# Antibody variants against the Ruminococcus regulator immR

A loop phenylalanine, surrounded by side chains from both antibody chains, was the most distinctive residue of the modelled site on the HTH-type transcriptional regulator immR from Ruminococcus. Nearby leucines extended this nonpolar patch, and the flanking helices supplied acidic groups.

Target sequence: MKKRVKSSNVFGEKQKLIIAKILINLRELNFLTQTDIAKHLHLSPSTISHYEKGLTVPPTEVVYRLADFYNVTTDYILGKSASRTNLNDTYAIKLTNKMTIGDAVEIMPKMDNAEREHLAYFIEVIGKSKK

Starting antibody Fv (VH and VL): VH: EVQLVQSGAEVKKPGESLKISCKGSGYDFARSMVGWVRQMPGKGLEWMGYIHLQLSFSRYSEKFKVQVTISADKSISTAYLQWSSLKASDTAMYYCARLYIHRRYSRVVDVWGQGTLVTVSS VL: DIVMTQTPLSLSVTPGQPASISCRSSQSVVNREGVDVLHWYLQKPGQSPQLLIYEASKRASGVPDRFSGSGSGTDFTLKISRVEAEDVGVYYCMQLIRQPATFGQGTKVEIK

All structures and binding effects were computed, not measured. Numbering ran sequentially along each chain rather than following an antibody scheme. Antibody residues are marked heavy or light, and each round was compared with the parent sequence, the best design up to that point.

## 1. Heavy R31H and R104L

Heavy R31, in CDR-H1, hydrogen-bonded to the backbone of target D68 and F69. Heavy R104, in CDR-H3, formed backbone-mediated hydrogen bonds with target A82 and R84 and lay against the latter. Predicted affinity with histidine and leucine in their places was essentially unaltered, and the starting design was retained.

Heavy H31 made no stable contact, while heavy L104 rested on target V72 and R84. The mutations may have been individually neutral or may have offset each other.

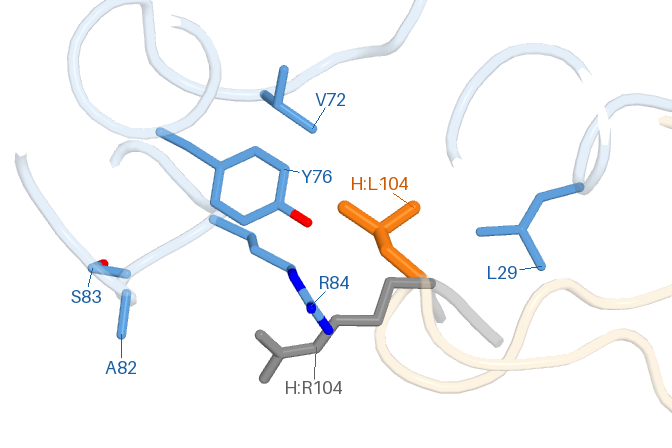
Heavy R104L is shown with the old side chain in gray, the new one in orange, and target residues, including V72, A82 and R84, in blue. Dashes in these pictures mark polar contacts in a single prediction; the description keeps to bonds found in a majority of the models.

## 2. Heavy R104L and Y105R

Heavy R104L, beside target A82 and R84, was next paired with heavy Y105R, where the tyrosine only grazed target L29 and R84. In the predictions, the pair seemed to enhance affinity, and both mutations were carried forward.

Heavy L104 settled against target L26, L29, Y76 and R84, and its backbone bonded to target N25, which lost its hydrogen bond with light E33. Heavy R105 remained peripheral, and heavy R31 gained contact with target N71. Leucine plausibly suited this largely nonpolar surface, but neither mutation was tested alone.

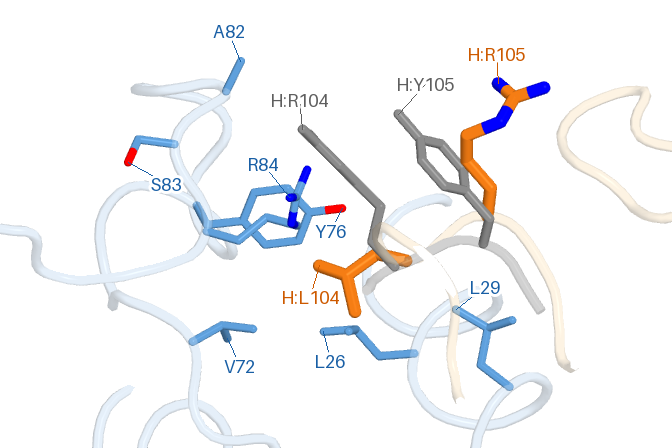
Heavy R104L and Y105R are shown near target L26, L29, Y76 and R84.

## 3. Heavy R31V

Heavy R31 now touched target N71 besides bonding to the backbone of target D68 and F69. Carrying heavy R31V, the antibody formed a weaker predicted interaction than the parent sequence, and the mutation was dropped.

No reliable pose was obtained, so contacts could not explain the result. A short, nonpolar valine presumably could not replace the long hydrogen-bond donor.

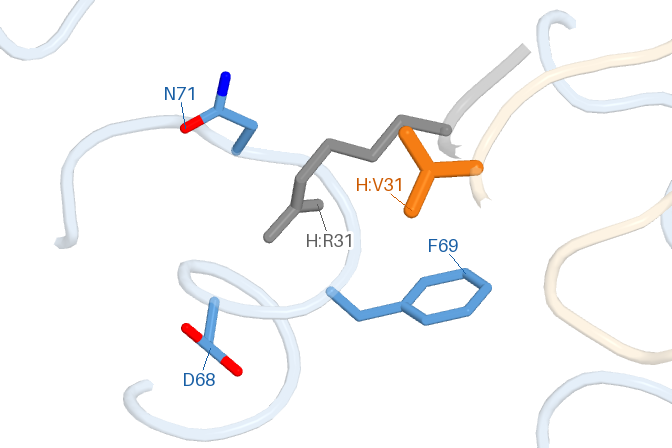
Heavy R31V is shown beside target D68, F69 and N71.

## 4. Heavy L55Y

Heavy L55, in CDR-H2, lay against target L32, H40 and F69. Its mutation to tyrosine was unfavorable for predicted binding, so leucine stayed.

The tyrosine contacted target N30, L32 and F69 and bonded to the backbone of the last, but no longer met target H40. Heavy R31 lost its bonds to target D68 and F69, and heavy M33 parted from target N30. The larger ring may have disturbed its neighbors more than the new contacts, including those between heavy H52 and target N30, could repay.

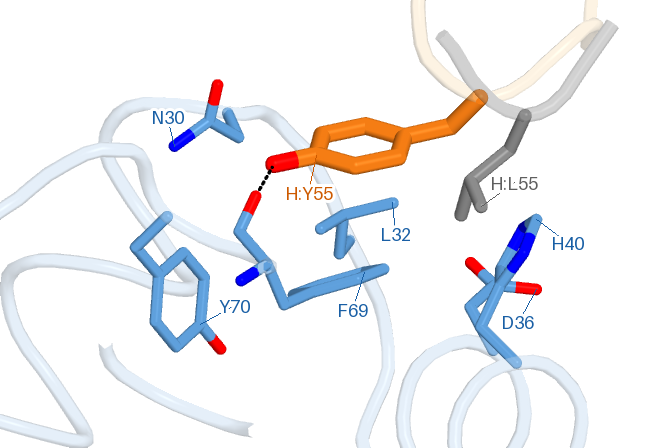
Heavy L55Y is shown among target N30, L32, H40 and F69.

## 5. Heavy H52S

Heavy H52 bonded to the backbone of target N30 and touched target L32. Computed affinity for heavy H52S was about the same, and the parent sequence stood.

The serine held no persistent contact, and heavy R31 lost its bond to target F69. A new hydrogen bond from heavy R107 to target N30 may have compensated.

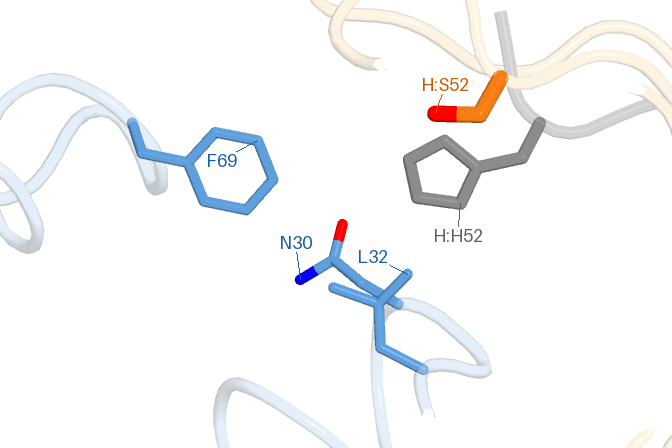
Heavy H52S is shown with target N30, L32 and F69.

## 6. Heavy R59W

Heavy R59, in CDR-H2, formed a salt bridge with target D36. Tryptophan here seemed to diminish modelled affinity and was not kept.

The variant could not be placed on the target with confidence. Loss of the charge pair was a likely cause, although the bulk of the indole could also have contributed.

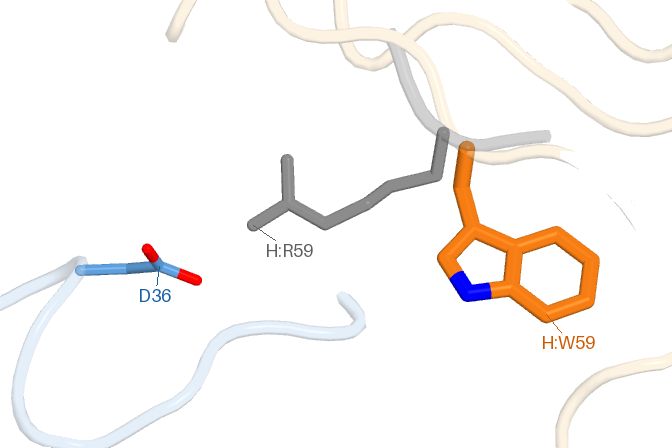
Heavy R59W is shown next to target D36.

## 7. Heavy Y50F and R103Q

Heavy Y50 rested against target F31, the loop phenylalanine, while heavy R103 only brushed target R84. With heavy Y50F and R103Q, the predicted interaction roughly matched that of the parent sequence, and neither was adopted.

Heavy F50 preserved the contact with target F31, suggesting that the hydroxyl was dispensable here. The backbone of heavy Q103 bonded to target R84, while heavy R107 lost its bond to the backbone of target L29.

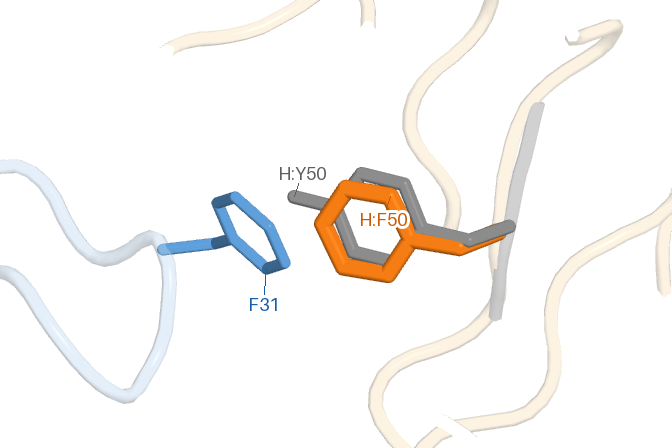
Heavy Y50F is shown against target F31.

## 8. Heavy R107T

Heavy R107, in CDR-H3, bonded to the backbone of target E28 and L29 and lay across target L29 and F31. Heavy R107T was strongly favorable for predicted binding and entered the parent sequence.

Threonine kept the bond to target L29 and the contact with target F31. Heavy H52 gained a hydrogen bond to target N30, while heavy Y50 lost contact with target F31. A compact polar residue may have let the target loop sit more comfortably without immobilizing a flexible arginine, although the contacts alone did not explain so large a gain.

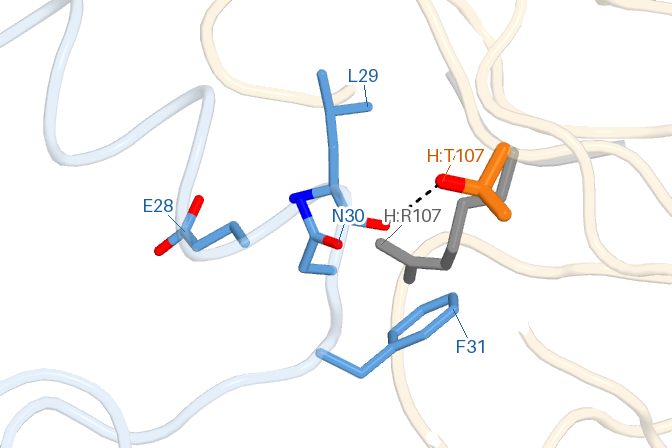
Heavy R107T is shown alongside target E28, L29, N30 and F31.

## 9. Light E33L

Light E33, in CDR-L1, leaned on target N25. Predicted affinity for light E33L was effectively unaltered, and glutamate was retained.

Leucine touched the same residue, which suggested that this contact did not depend on a negative charge.

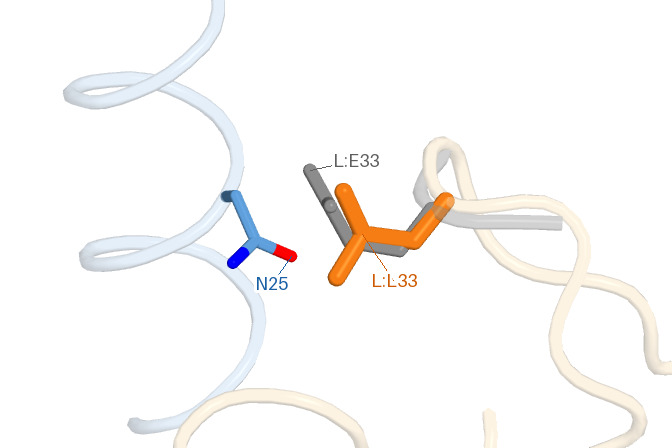
Light E33L is shown beside target N25.

## 10. Light R32M and R98V

Light R32 contacted target I24 and formed a salt bridge with target E28, whereas light R98, in CDR-L3, scarcely reached target F31. Together, light R32M and R98V seemed to leave computed affinity intact, and the parent sequence was unchanged.

Methionine gave up the salt bridge and lay along target K21 and I24, while light V98 stayed marginal. Nonpolar contact with the helix may have substituted for the charge pair.

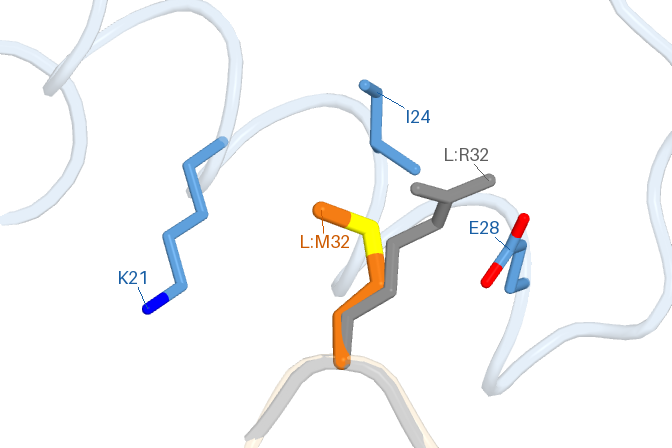
Light R32M is shown with target K21, I24 and E28.

## 11. Heavy F57I

Heavy F57, in CDR-H2, touched target L32 and D36. Carrying heavy F57I, the antibody formed a stronger predicted interaction than the parent sequence, and the mutation was carried forward.

Isoleucine contacted only target D36, but heavy Y50 regained target F31 and heavy H52 reached target F69. The benefit was possibly indirect, with the smaller side chain allowing the rest of CDR-H2 to fit more closely.

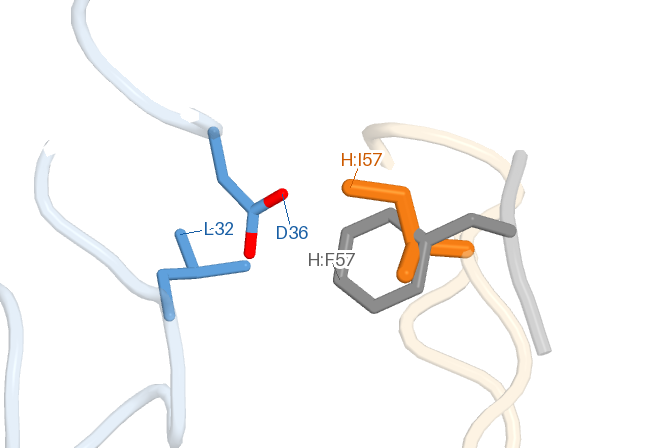
Heavy F57I is shown near target L32 and D36.

## 12. Heavy T107F

Heavy T107 bonded to the backbone of target L29 and touched target F31. Phenylalanine in its place was highly unfavorable for predicted binding, so threonine remained.

The ring met target L29, N30 and F31 but could not supply the hydrogen bond. Although light R32 gained contact with target N25, heavy M33 lost target F31 and heavy H52 lost its hydrogen bond and packing with target N30. Together with round 8, this suggested that large side chains crowded the center of the site.

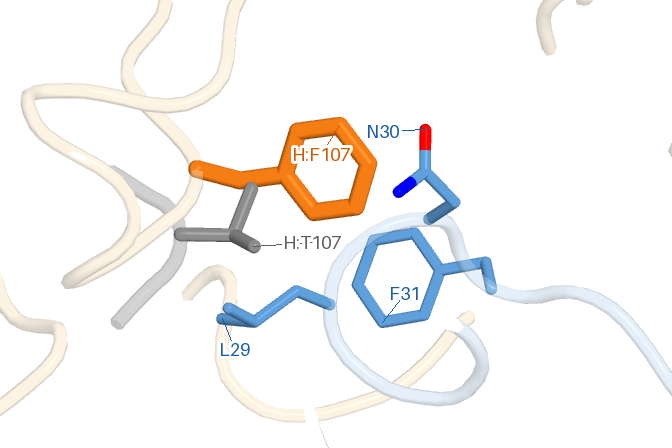
Heavy T107F is shown against target L29, N30 and F31.

## 13. Heavy R59T and light R32W

Both arginines formed salt bridges, heavy R59 with target D36 and light R32 with target E28, and the latter arginine also touched target I24. Modelled affinity for the threonine and tryptophan variant was compromised, and it was set aside.

Heavy T59 had no lasting contact, and light W32 kept only target I24. Rounds 6 and 10 pointed to the target D36 bridge as the costlier loss, but this paired change could not establish that.

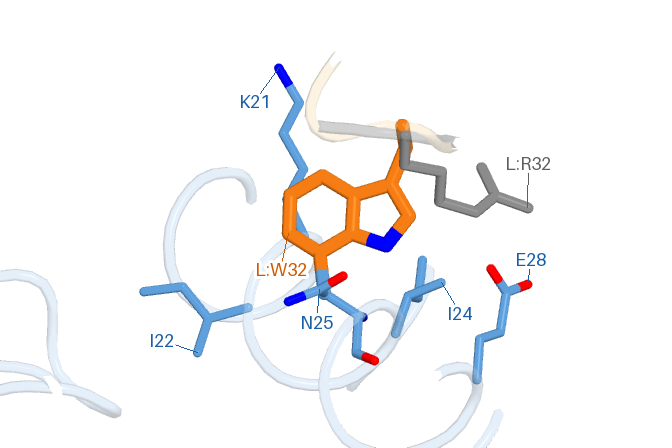
Light R32W is shown among target K21, I24, N25 and E28.

## 14. Light E33Q

Light E33 still rested on target N25 without a hydrogen bond. Light E33Q seemed to leave predicted affinity much as it was and was not adopted.

Glutamine kept the contact and added a hydrogen bond to target N25. Such a bond may yield little when it merely replaces bonds to water, consistent with the similar results for glutamate and leucine.

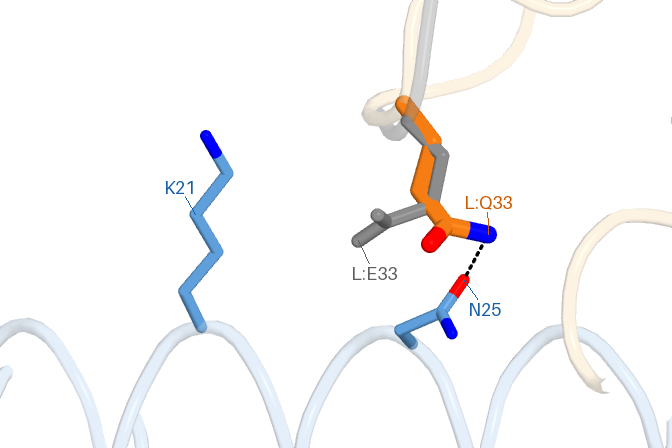
Light E33Q is shown near target K21 and N25.

## Final design and preferences of the site

The best design carried heavy F57I, R104L, Y105R and R107T. Its interface was confidently modelled, and its predicted binding ranked far above that of the start.

Final sequence: VH: EVQLVQSGAEVKKPGESLKISCKGSGYDFARSMVGWVRQMPGKGLEWMGYIHLQLSISRYSEKFKVQVTISADKSISTAYLQWSSLKASDTAMYYCARLYIHRLRSTVVDVWGQGTLVTVSS VL: DIVMTQTPLSLSVTPGQPASISCRSSQSVVNREGVDVLHWYLQKPGQSPQLLIYEASKRASGVPDRFSGSGSGTDFTLKISRVEAEDVGVYYCMQLIRQPATFGQGTKVEIK

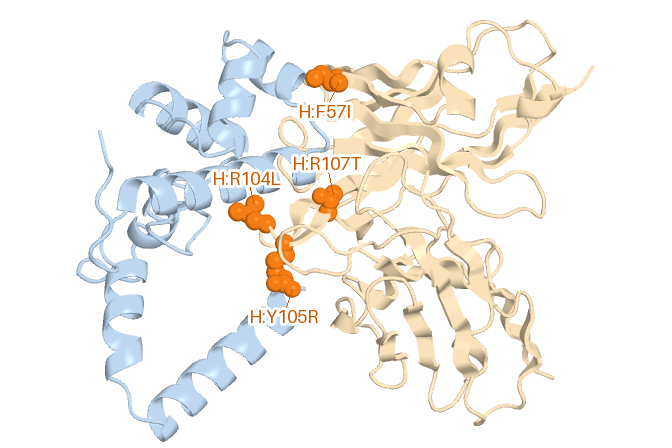
The whole final complex is shown with the target in pale blue, the antibody in pale orange, and side chains that differ from the start as orange spheres.

The predictions favored enclosing target F31 with heavy M33, Y50, L99 and T107 and light L96 and Q99. The clearest preference was at heavy 107, where a small hydrogen-bonding threonine far outranked arginine and phenylalanine. Aliphatic side chains were preferred to the aromatic ones tested at heavy 55 and 57. Leucine at heavy 104, facing target L26, V72 and Y76, was favored in combination with arginine at heavy 105.

Around this core, the predictions favored keeping arginine at heavy 59 for target D36 and, less decisively, at heavy 31 for the backbone of target D68 and F69. Light 33 accepted acidic, neutral polar and nonpolar side chains, and heavy 52 tolerated serine when tested. The changes to avoid were valine at heavy 31, loss of the positive charge at heavy 59, and aromatic bulk at heavy 55, 57 and especially 107.